The target was the bacterial arginine repressor.

Target sequence: MNKYSKAYRQKILREIIDMMGIGDQWHLLRELKRRGITTTQATISRDLHEMGVVKTRVAPGVYVYKYEVLGSLPKSILSQRLKIMFENFVVDVCGTENLILVKTSPGNASGVASLIDLMKFDEVLGTIAGDDTILVVIKDKHKRKKIEAKFISLWKKEGKEEELDNTSKKAQDIKMGKRRTAVRNP

Starting minibinder sequence: PTPVDVISQTLFDRYARSGYGGISERELRAMLRALDRFRPVDPEAARNLDYAREFAQEFLRAAEAQ

Modelled complex:
Amino acid sequence: MNKYSKAYRQKILREIIDMMGIGDQWHLLRELKRRGITTTQATISRDLHEMGVVKTRVAPGVYVYKYEVLGSLPKSILSQRLKIMFENFVVDVCGTENLILVKTSPGNASGVASLIDLMKFDEVLGTIAGDDTILVVIKDKHKRKKIEAKFISLWKKEGKEEELDNTSKKAQDIKMGKRRTAVRNP
Amino acid sequence: PTPVDVISQTLFDRYARSGYGGISERELRAMLRALDRFRPVDPEAARNLDYAREFAQEFLRAAEAQ
Repeated sequence: MNKYSKAYRQKILREIIDMMGIGDQWHLLRELKRRGITTTQATISRDLHEMGVVKTRVAPGVYVYKYEVLGSLPKSILSQRLKIMFENFVVDVCGTENLILVKTSPGNASGVASLIDLMKFDEVLGTIAGDDTILVVIKDKHKRKKIEAKFISLWKKEGKEEELDNTSKKAQDIKMGKRRTAVRNP
Repeated sequence: PTPVDVISQTLFDRYARSGYGGISERELRAMLRALDRFRPVDPEAARNLDYAREFAQEFLRAAEAQ
């Protein structure tokens, strides 16, 4: 219902791209405005990049927006895409035994799950995605906390954990970082 | 349109057509310098600025990976 929400805007962008042969940002902006969404070129550019949109030639000099094939991207780019997706679409991460649940905003679970699979984390056997929930299956339950901490660091990017020990200047592993502030503050 | 709008549109248009090879290093660094001069107060504008900078840096990193 919020016509200015990111989730709603990107849902409408997907509909436009899937159903119309639009290939430039000016037409996208105009079509969004016709549908009651006012935004900027910078916002649309960010949306399209986050959504994995590219241009495909359908005739000489004629391009339309389509979705890129993520599996062809270098791992360094995939890692950045995963970070962006976690920062923008993930709302919760929790785990038990050999399972991690990653909750997303509605409609975004499959995209995030695809990126997790493409990263080929050693600890991850695979994922299953619904509409707003990803079940991440871990190969060895004793390694779940390691990969869970990685996902939490992607999601929160909180660096408030002070480097407390002697070698604290190295990237401080955040095994307990998400709980530290809850314990200290009423 | 703001400078962030123009740069963001250019980065995405070149990416969408030609991938990360569509903008020279000289152009990318000029874009980054222009972005460094922009000081938005609006939170959405600030997020768009940060994203444009990161996108331009993706171009530079991809060029080095070749």

All structures and effects on binding described here were computed rather than measured, and are best read as plausible estimates.

## Candidate 1: R47E

With R47E, predicted binding came out stronger than for the starting design. Arg47, on the binder's third helix, had placed its positive charge close to that of the target's Arg46, whereas Glu47 formed a salt bridge with the same residue. Relief of the repulsion probably contributed, although this comparison alone could not show how much the new bridge added. The candidate became the current lead.

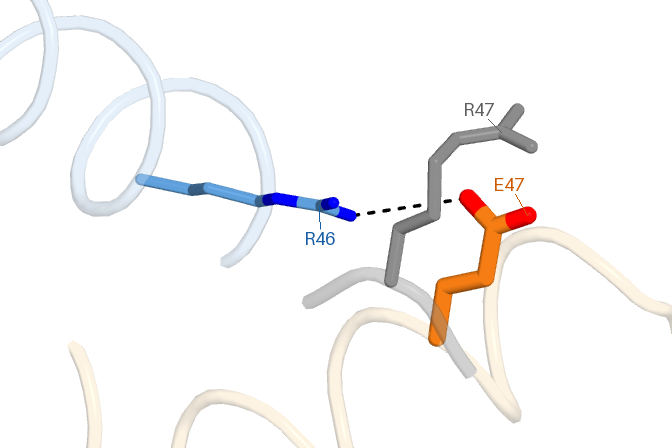
R47E beside the target's Arg46, with the old side chain in gray, the new one in orange and the target residue in blue. Only one of the repeated predictions is pictured each time, with dashes for its possible hydrogen bonds; only those that persist from model to model count as bonds in the text.

## Candidate 2: Y51K

The mutation Y51K moved predicted binding downward. In the current lead, Tyr51 on the third helix lay against the target's Arg46 and His49 and hydrogen-bonded to the latter. With lysine there, the binder could no longer be placed reliably on the target. Lysine lacks the ring and hydroxyl of tyrosine and would bring a positive charge near Arg46, any of which might explain the decline. Tyr51 was retained.

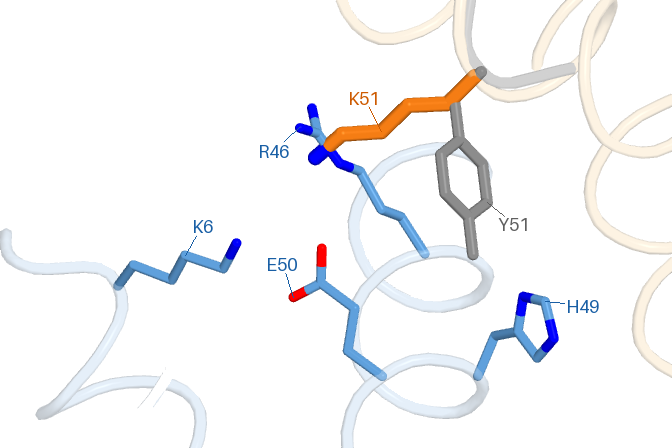
Y51K with the target's Lys6, Arg46, His49 and Glu50.

## Candidate 3: E44D/E47Y/Y51F

According to the model, E44D/E47Y/Y51F probably impaired recognition of the target severely. In the current lead, the binder's Glu44 hydrogen-bonded to the target's Thr43, Glu47 paired with Arg46, and Tyr51 hydrogen-bonded to His49. The mutations shortened the first side chain, neutralized the second and removed the hydroxyl from the third. No convincing complex emerged, and the loss could not be assigned to any one of these third-helix changes. None was kept.

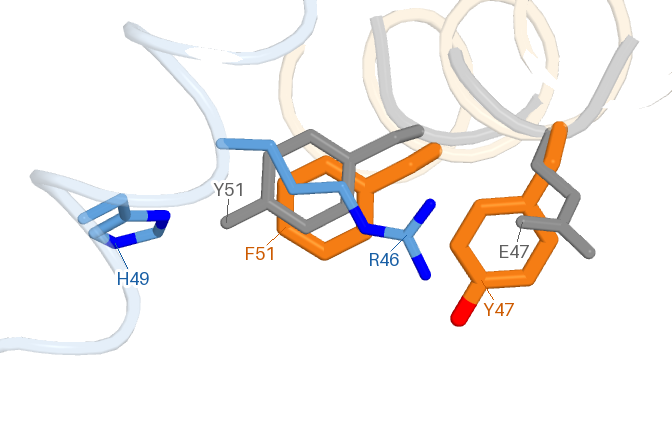
Y51F and E47Y with the target's Arg46 and His49.

## Candidate 4: D5P/Q9N/F55Y

Modelled binding after D5P/Q9N/F55Y was far worse than that of the current lead. On the binder's first helix, Asp5 had hydrogen-bonded to the backbone of the target's Gln41 and Ala42, while Gln9 had touched Gln25 and hydrogen-bonded to Gln41. Phe55, on the third helix, had rested against the target's His49. Proline cannot reproduce the hydrogen bonds of aspartate, asparagine has less reach than glutamine, and tyrosine adds a hydroxyl. Any of these could have mattered, but the bound arrangement was too uncertain to interpret, and the candidate was dropped.

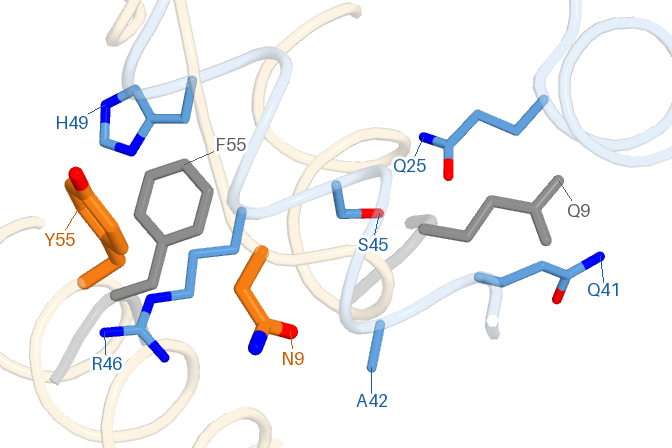
Q9N and F55Y with target residues including Gln25, Gln41 and His49.

## Candidate 5: F55L

With F55L, computed binding came out stronger than for the current lead. Leucine only grazed the target's His49, against which phenylalanine had packed. Nearby, the binder's Tyr51 gained packing against the target's Ser45 and a hydrogen bond to its backbone. On the first helix, Asp13 gained contact with the target's Lys55 as Ala16 lost its packing there, and Arg17 lost a hydrogen bond to the target's Tyr63. A smaller hydrophobic side chain may have let Tyr51 settle closer to the target. The current lead now carried R47E/F55L.

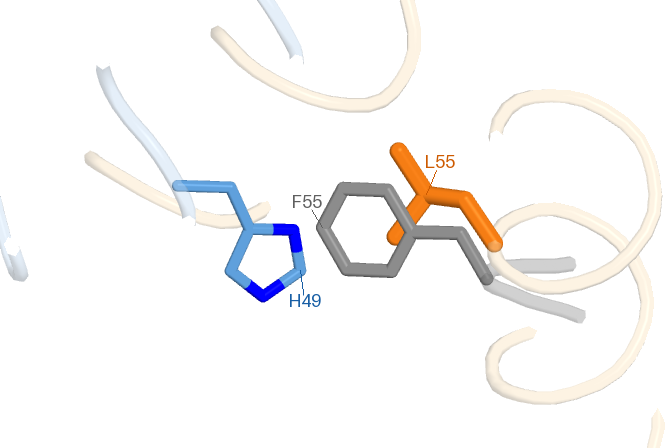
F55L beside the target's His49.

## Candidate 6: R17Y

R17Y moved predicted binding in neither direction. Arg17, on the first helix, had leaned on the target's Tyr63; tyrosine preserved that contact and also reached the target's Lys55 as the binder shifted position. The additional packing brought no evident benefit, which suggested that either large side chain could serve here. The current lead kept its arginine.

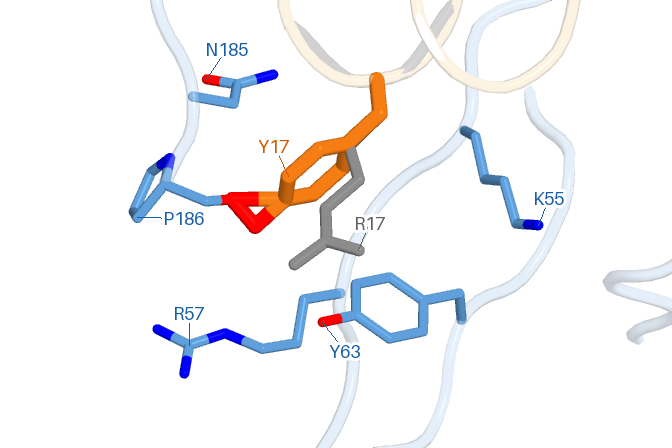
R17Y with target residues including Lys55, Arg57 and Tyr63.

## Candidate 7: D13A

In the model, D13A probably caused a large loss in recognition of the target. Asp13, on the first helix, had made hydrogen bonds to the target's Gln25 and Tyr65, together with packing and a salt bridge to Lys55. Alanine maintained no lasting contact, and the hydrogen bond from the binder's Gln9 to the target's Gln41 also disappeared. The carboxylate thus appeared to anchor a polar network that a methyl group could not support. Asp13 stayed.

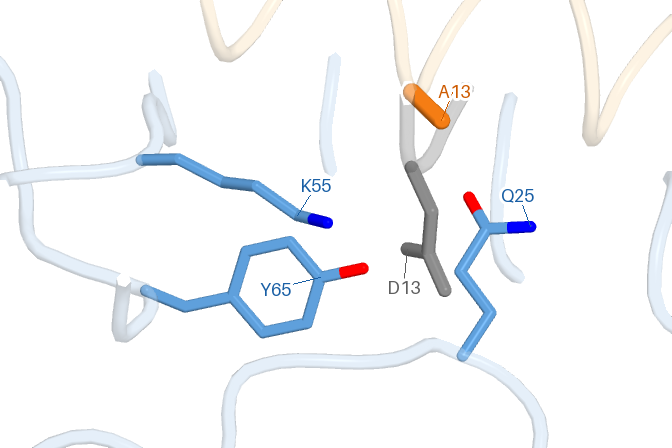
D13A with the target's Gln25, Lys55 and Tyr65.

## Candidate 8: E44D/E47Q/L55Q

After E44D/E47Q/L55Q, expected binding was far worse than that of the current lead. These third-helix mutations altered the residues that had hydrogen-bonded to the target's Thr43, paired with its Arg46 and brushed its His49, respectively. Shorter reach, lost charge and a polar replacement for leucine were all possible causes, but the model found no dependable binding mode in which to examine them. The set was discarded.

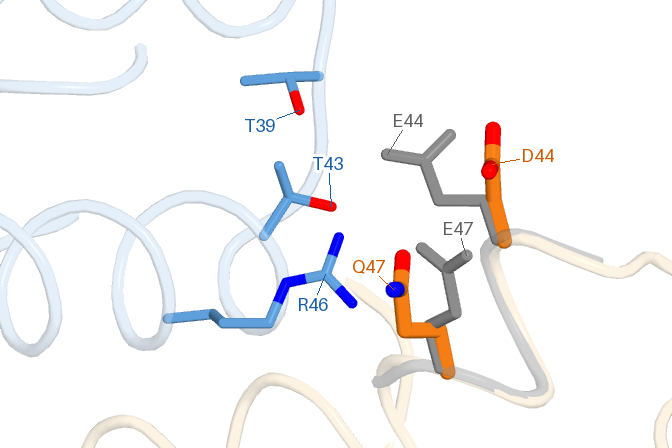
E47Q and E44D with the target's Thr39, Thr43 and Arg46.

## Candidate 9: Q9L/N48R/Y51S

With Q9L/N48R/Y51S, predicted binding came out far weaker than for the current lead. Asn48, on the third helix, had sat against the target's Ala42 and hydrogen-bonded to Thr43 and Arg46; arginine would add both bulk and like charge there. Leucine could not replace the hydrogen bond from Gln9 to the target's Gln41, nor could serine span the target's Ser45, Arg46 and His49 as Tyr51 had. The binder's placement became uncertain, with no single mutation identifiable as the cause, and the current lead stood.

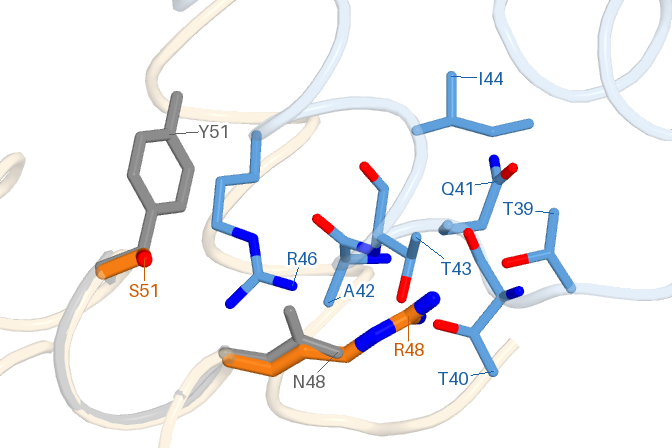
N48R and Y51S with target residues including Ala42, Thr43 and Arg46.

## Candidate 10: E47Q

For E47Q, predicted binding showed no clear movement. A hydrogen bond from glutamine replaced the salt bridge to the target's Arg46, so a negative charge at binder position 47 seemed dispensable. By inference, the earlier benefit of R47E owed more to removing arginine than to forming an ion pair, and E47Q alone was unlikely to explain candidate 8. Glu47 remained in the current lead.

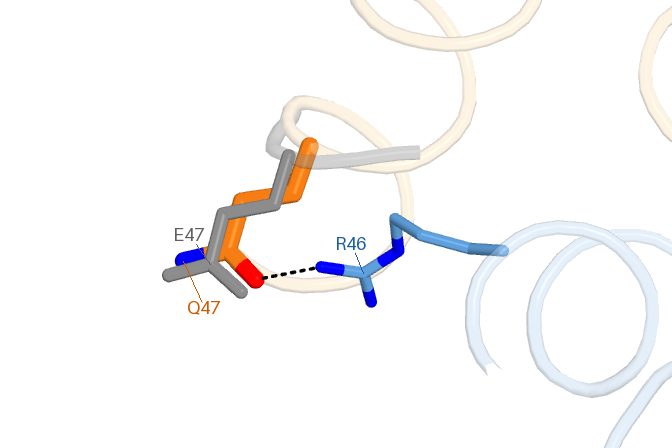
E47Q beside the target's Arg46.

## Candidate 11: E44D

The model indicated that E44D on its own probably impaired recognition of the target. Glu44 had hydrogen-bonded to the target's Thr43, whereas aspartate, shorter by one methylene group, formed a salt bridge with Arg46 instead. Reaching Thr43 may have been worth more than another ion pair to an arginine already served by the binder's Glu47. The mutation, which might also have contributed in candidates 3 and 8, was not adopted.

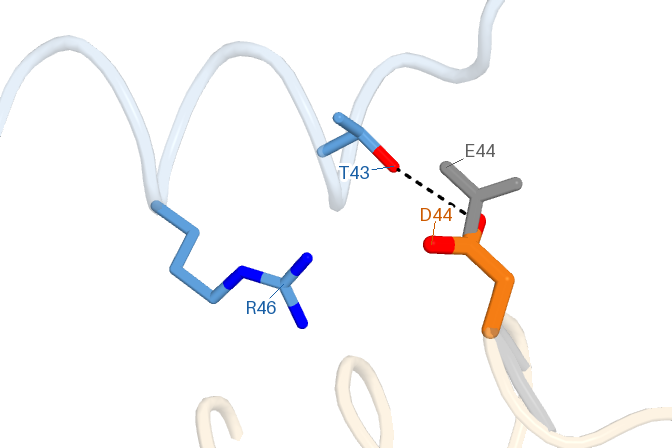
E44D with the target's Thr43 and Arg46.

## Candidate 12: S8I

Computed binding after S8I was far worse than that of the current lead. Ser8, on the first helix, had packed directly against the target's Ala42, and with isoleucine the model could not settle on a complex. The helices probably approached too closely at this point to admit a bulky, branched side chain, even a hydrophobic one facing alanine. Serine was retained.

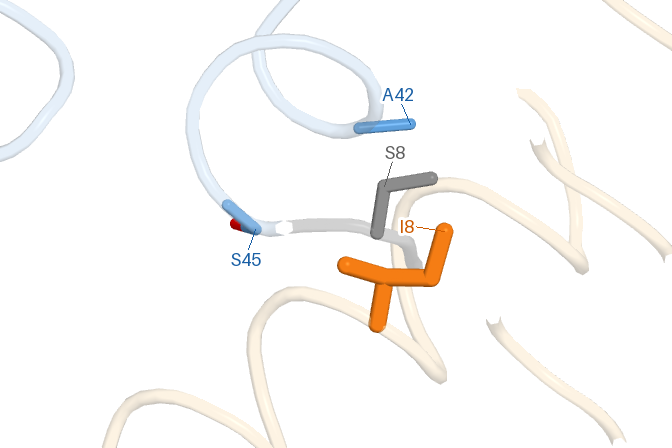
S8I with the target's Ala42 and Ser45.

## Candidate 13: E47H

With E47H, modelled binding came out about equal to that of the current lead. Histidine made only marginal contact with the target's Arg46, but the binder's Glu44 gained a salt bridge to that residue, perhaps compensating for the one lost. Position 47 had now accepted glutamate, glutamine and histidine, consistent with a tolerant site at which arginine's positive charge had been the liability. The current lead was unchanged.

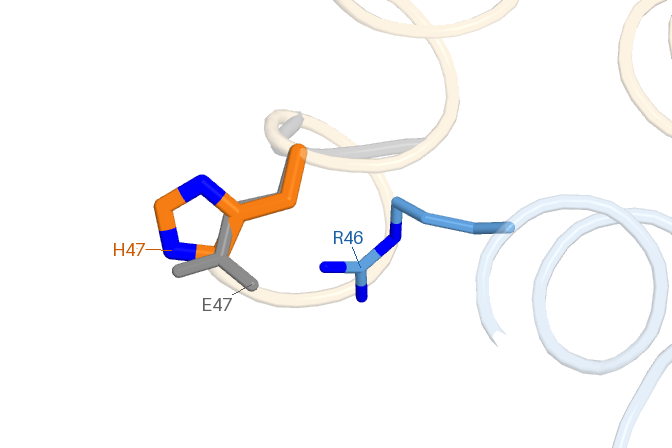
E47H beside the target's Arg46.

## Candidate 14: S8A/Q9E/G21V

S8A/Q9E/G21V moved predicted binding upward. Ala8 preserved the packing against the target's Ala42, in keeping with a preference for small residues there. Glu9 lay against the target's Gln25 and Gln41, without the hydrogen bonds that Gln9 had made to Gln41 and Ser45. Position 21, in a binder loop, had no persistent target contact as either glycine or valine. The binder shifted, and its Asp5 gained a hydrogen bond to the target's Thr40. This repositioning may have helped, but no mutation could be credited individually. All three joined R47E/F55L in the current lead.

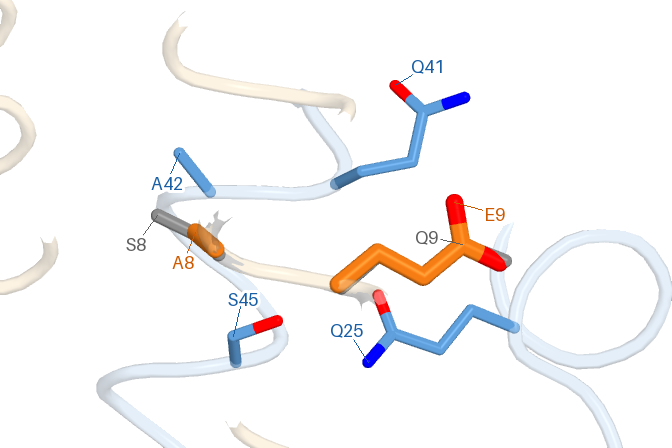
Q9E and S8A with the target's Gln25, Gln41, Ala42 and Ser45.

## Candidate 15: N48H

According to the model, N48H probably weakened recognition of the target greatly. Histidine still touched the target's Ala42 and hydrogen-bonded to Thr43, but lacked the hydrogen bond that asparagine had made to Arg46. The binder also moved, losing the packing of Asp5 against the target's Gln41 and the hydrogen bond from Glu44 to Thr43. The compact amide apparently linked Thr43 and Arg46 in a way that the larger ring could not. Asn48 was kept.

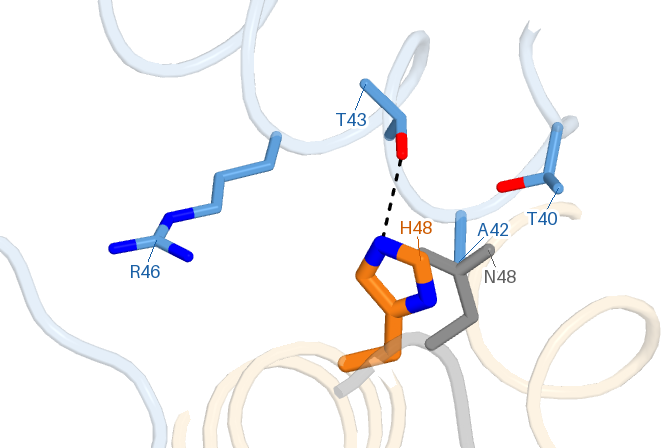
N48H with the target's Thr40, Ala42, Thr43 and Arg46.

## Candidate 16: E9H

Expected binding after E9H was on par with that of the current lead. Histidine retained contact with the target's Gln25 and Gln41 and added a hydrogen bond to Gln25. As the binder shifted, its Arg17 gained contact with the target's Lys55, while Asp5 lost its packing against Gln41 and Asp13 its hydrogen bond to the target's Tyr65. These gains and losses may have cancelled, and Glu9 stayed in place.

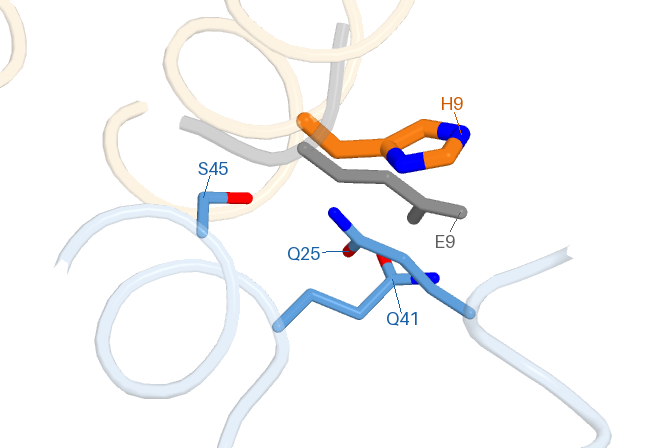
E9H with the target's Gln25, Gln41 and Ser45.

## Candidate 17: A8P/Y51Q/A65N

With A8P/Y51Q/A65N, predicted binding came out far weaker than for the current lead. Proline could have distorted the first helix where it met the target's Ala42, and glutamine removed the ring that had covered the target's Ser45, Arg46 and His49. The binder's Ala65, on the third helix, had made no sustained target contact and seemed a less likely cause. No trustworthy complex was obtained, the effects could not be separated, and the mutations were set aside.

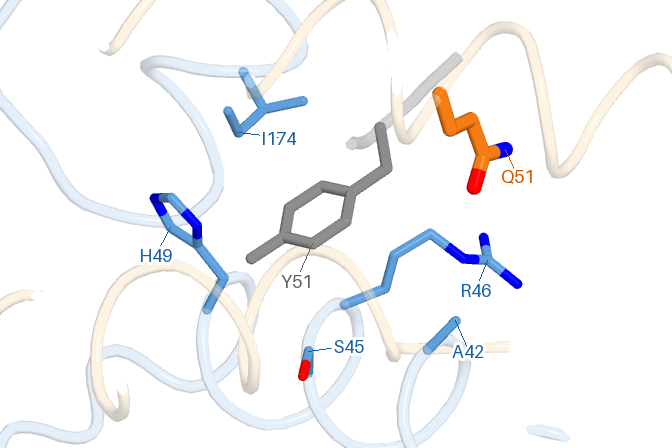
Y51Q with target residues including Ser45, Arg46 and His49.

## The resulting design and the target's preferences

The best design was candidate 14, which carried S8A/Q9E/G21V/R47E/F55L relative to the start. Its predicted binding was far better than that of the starting design, and its interface was modelled with confidence.

Final sequence: PTPVDVIAETLFDRYARSGYVGISERELRAMLRALDRFRPVDPEAAENLDYARELAQEFLRAAEAQ

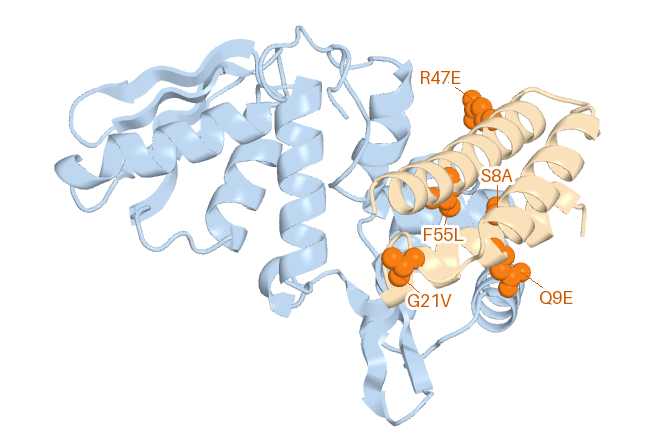
The whole final complex, with the target in pale blue, the binder in pale orange and the side chains that differ from the start as orange spheres.

On the binder's first helix, the predictions favored aspartate at position 13, facing the target's Gln25, Lys55 and Tyr65, and a small residue, serine or alanine, at position 8 against Ala42. Positions 9 and 17 allowed some variation. The binder's Phe12 packed against the target's Ser45, Leu48 and His49, Tyr15 also met His49, and Ala16 formed a backbone hydrogen bond with Lys55, but these three were never mutated. Asp5 engaged the target's Thr40 to Ala42 and was altered only in combination, so its own importance remained open.

On the third helix, the predictions favored asparagine at position 48 to link the target's Thr43 and Arg46, tyrosine at 51 to lie across Ser45, Arg46 and His49, and glutamate at 44 to reach Thr43. Leucine was preferred to phenylalanine at 55, while glutamate, glutamine and histidine served similarly at 47. The features to avoid, by these predictions, were arginine at 47 or lysine at 51 near the target's Arg46, added bulk at 8 or 48, a shortened acid at 44, and loss of the carboxylate at 13.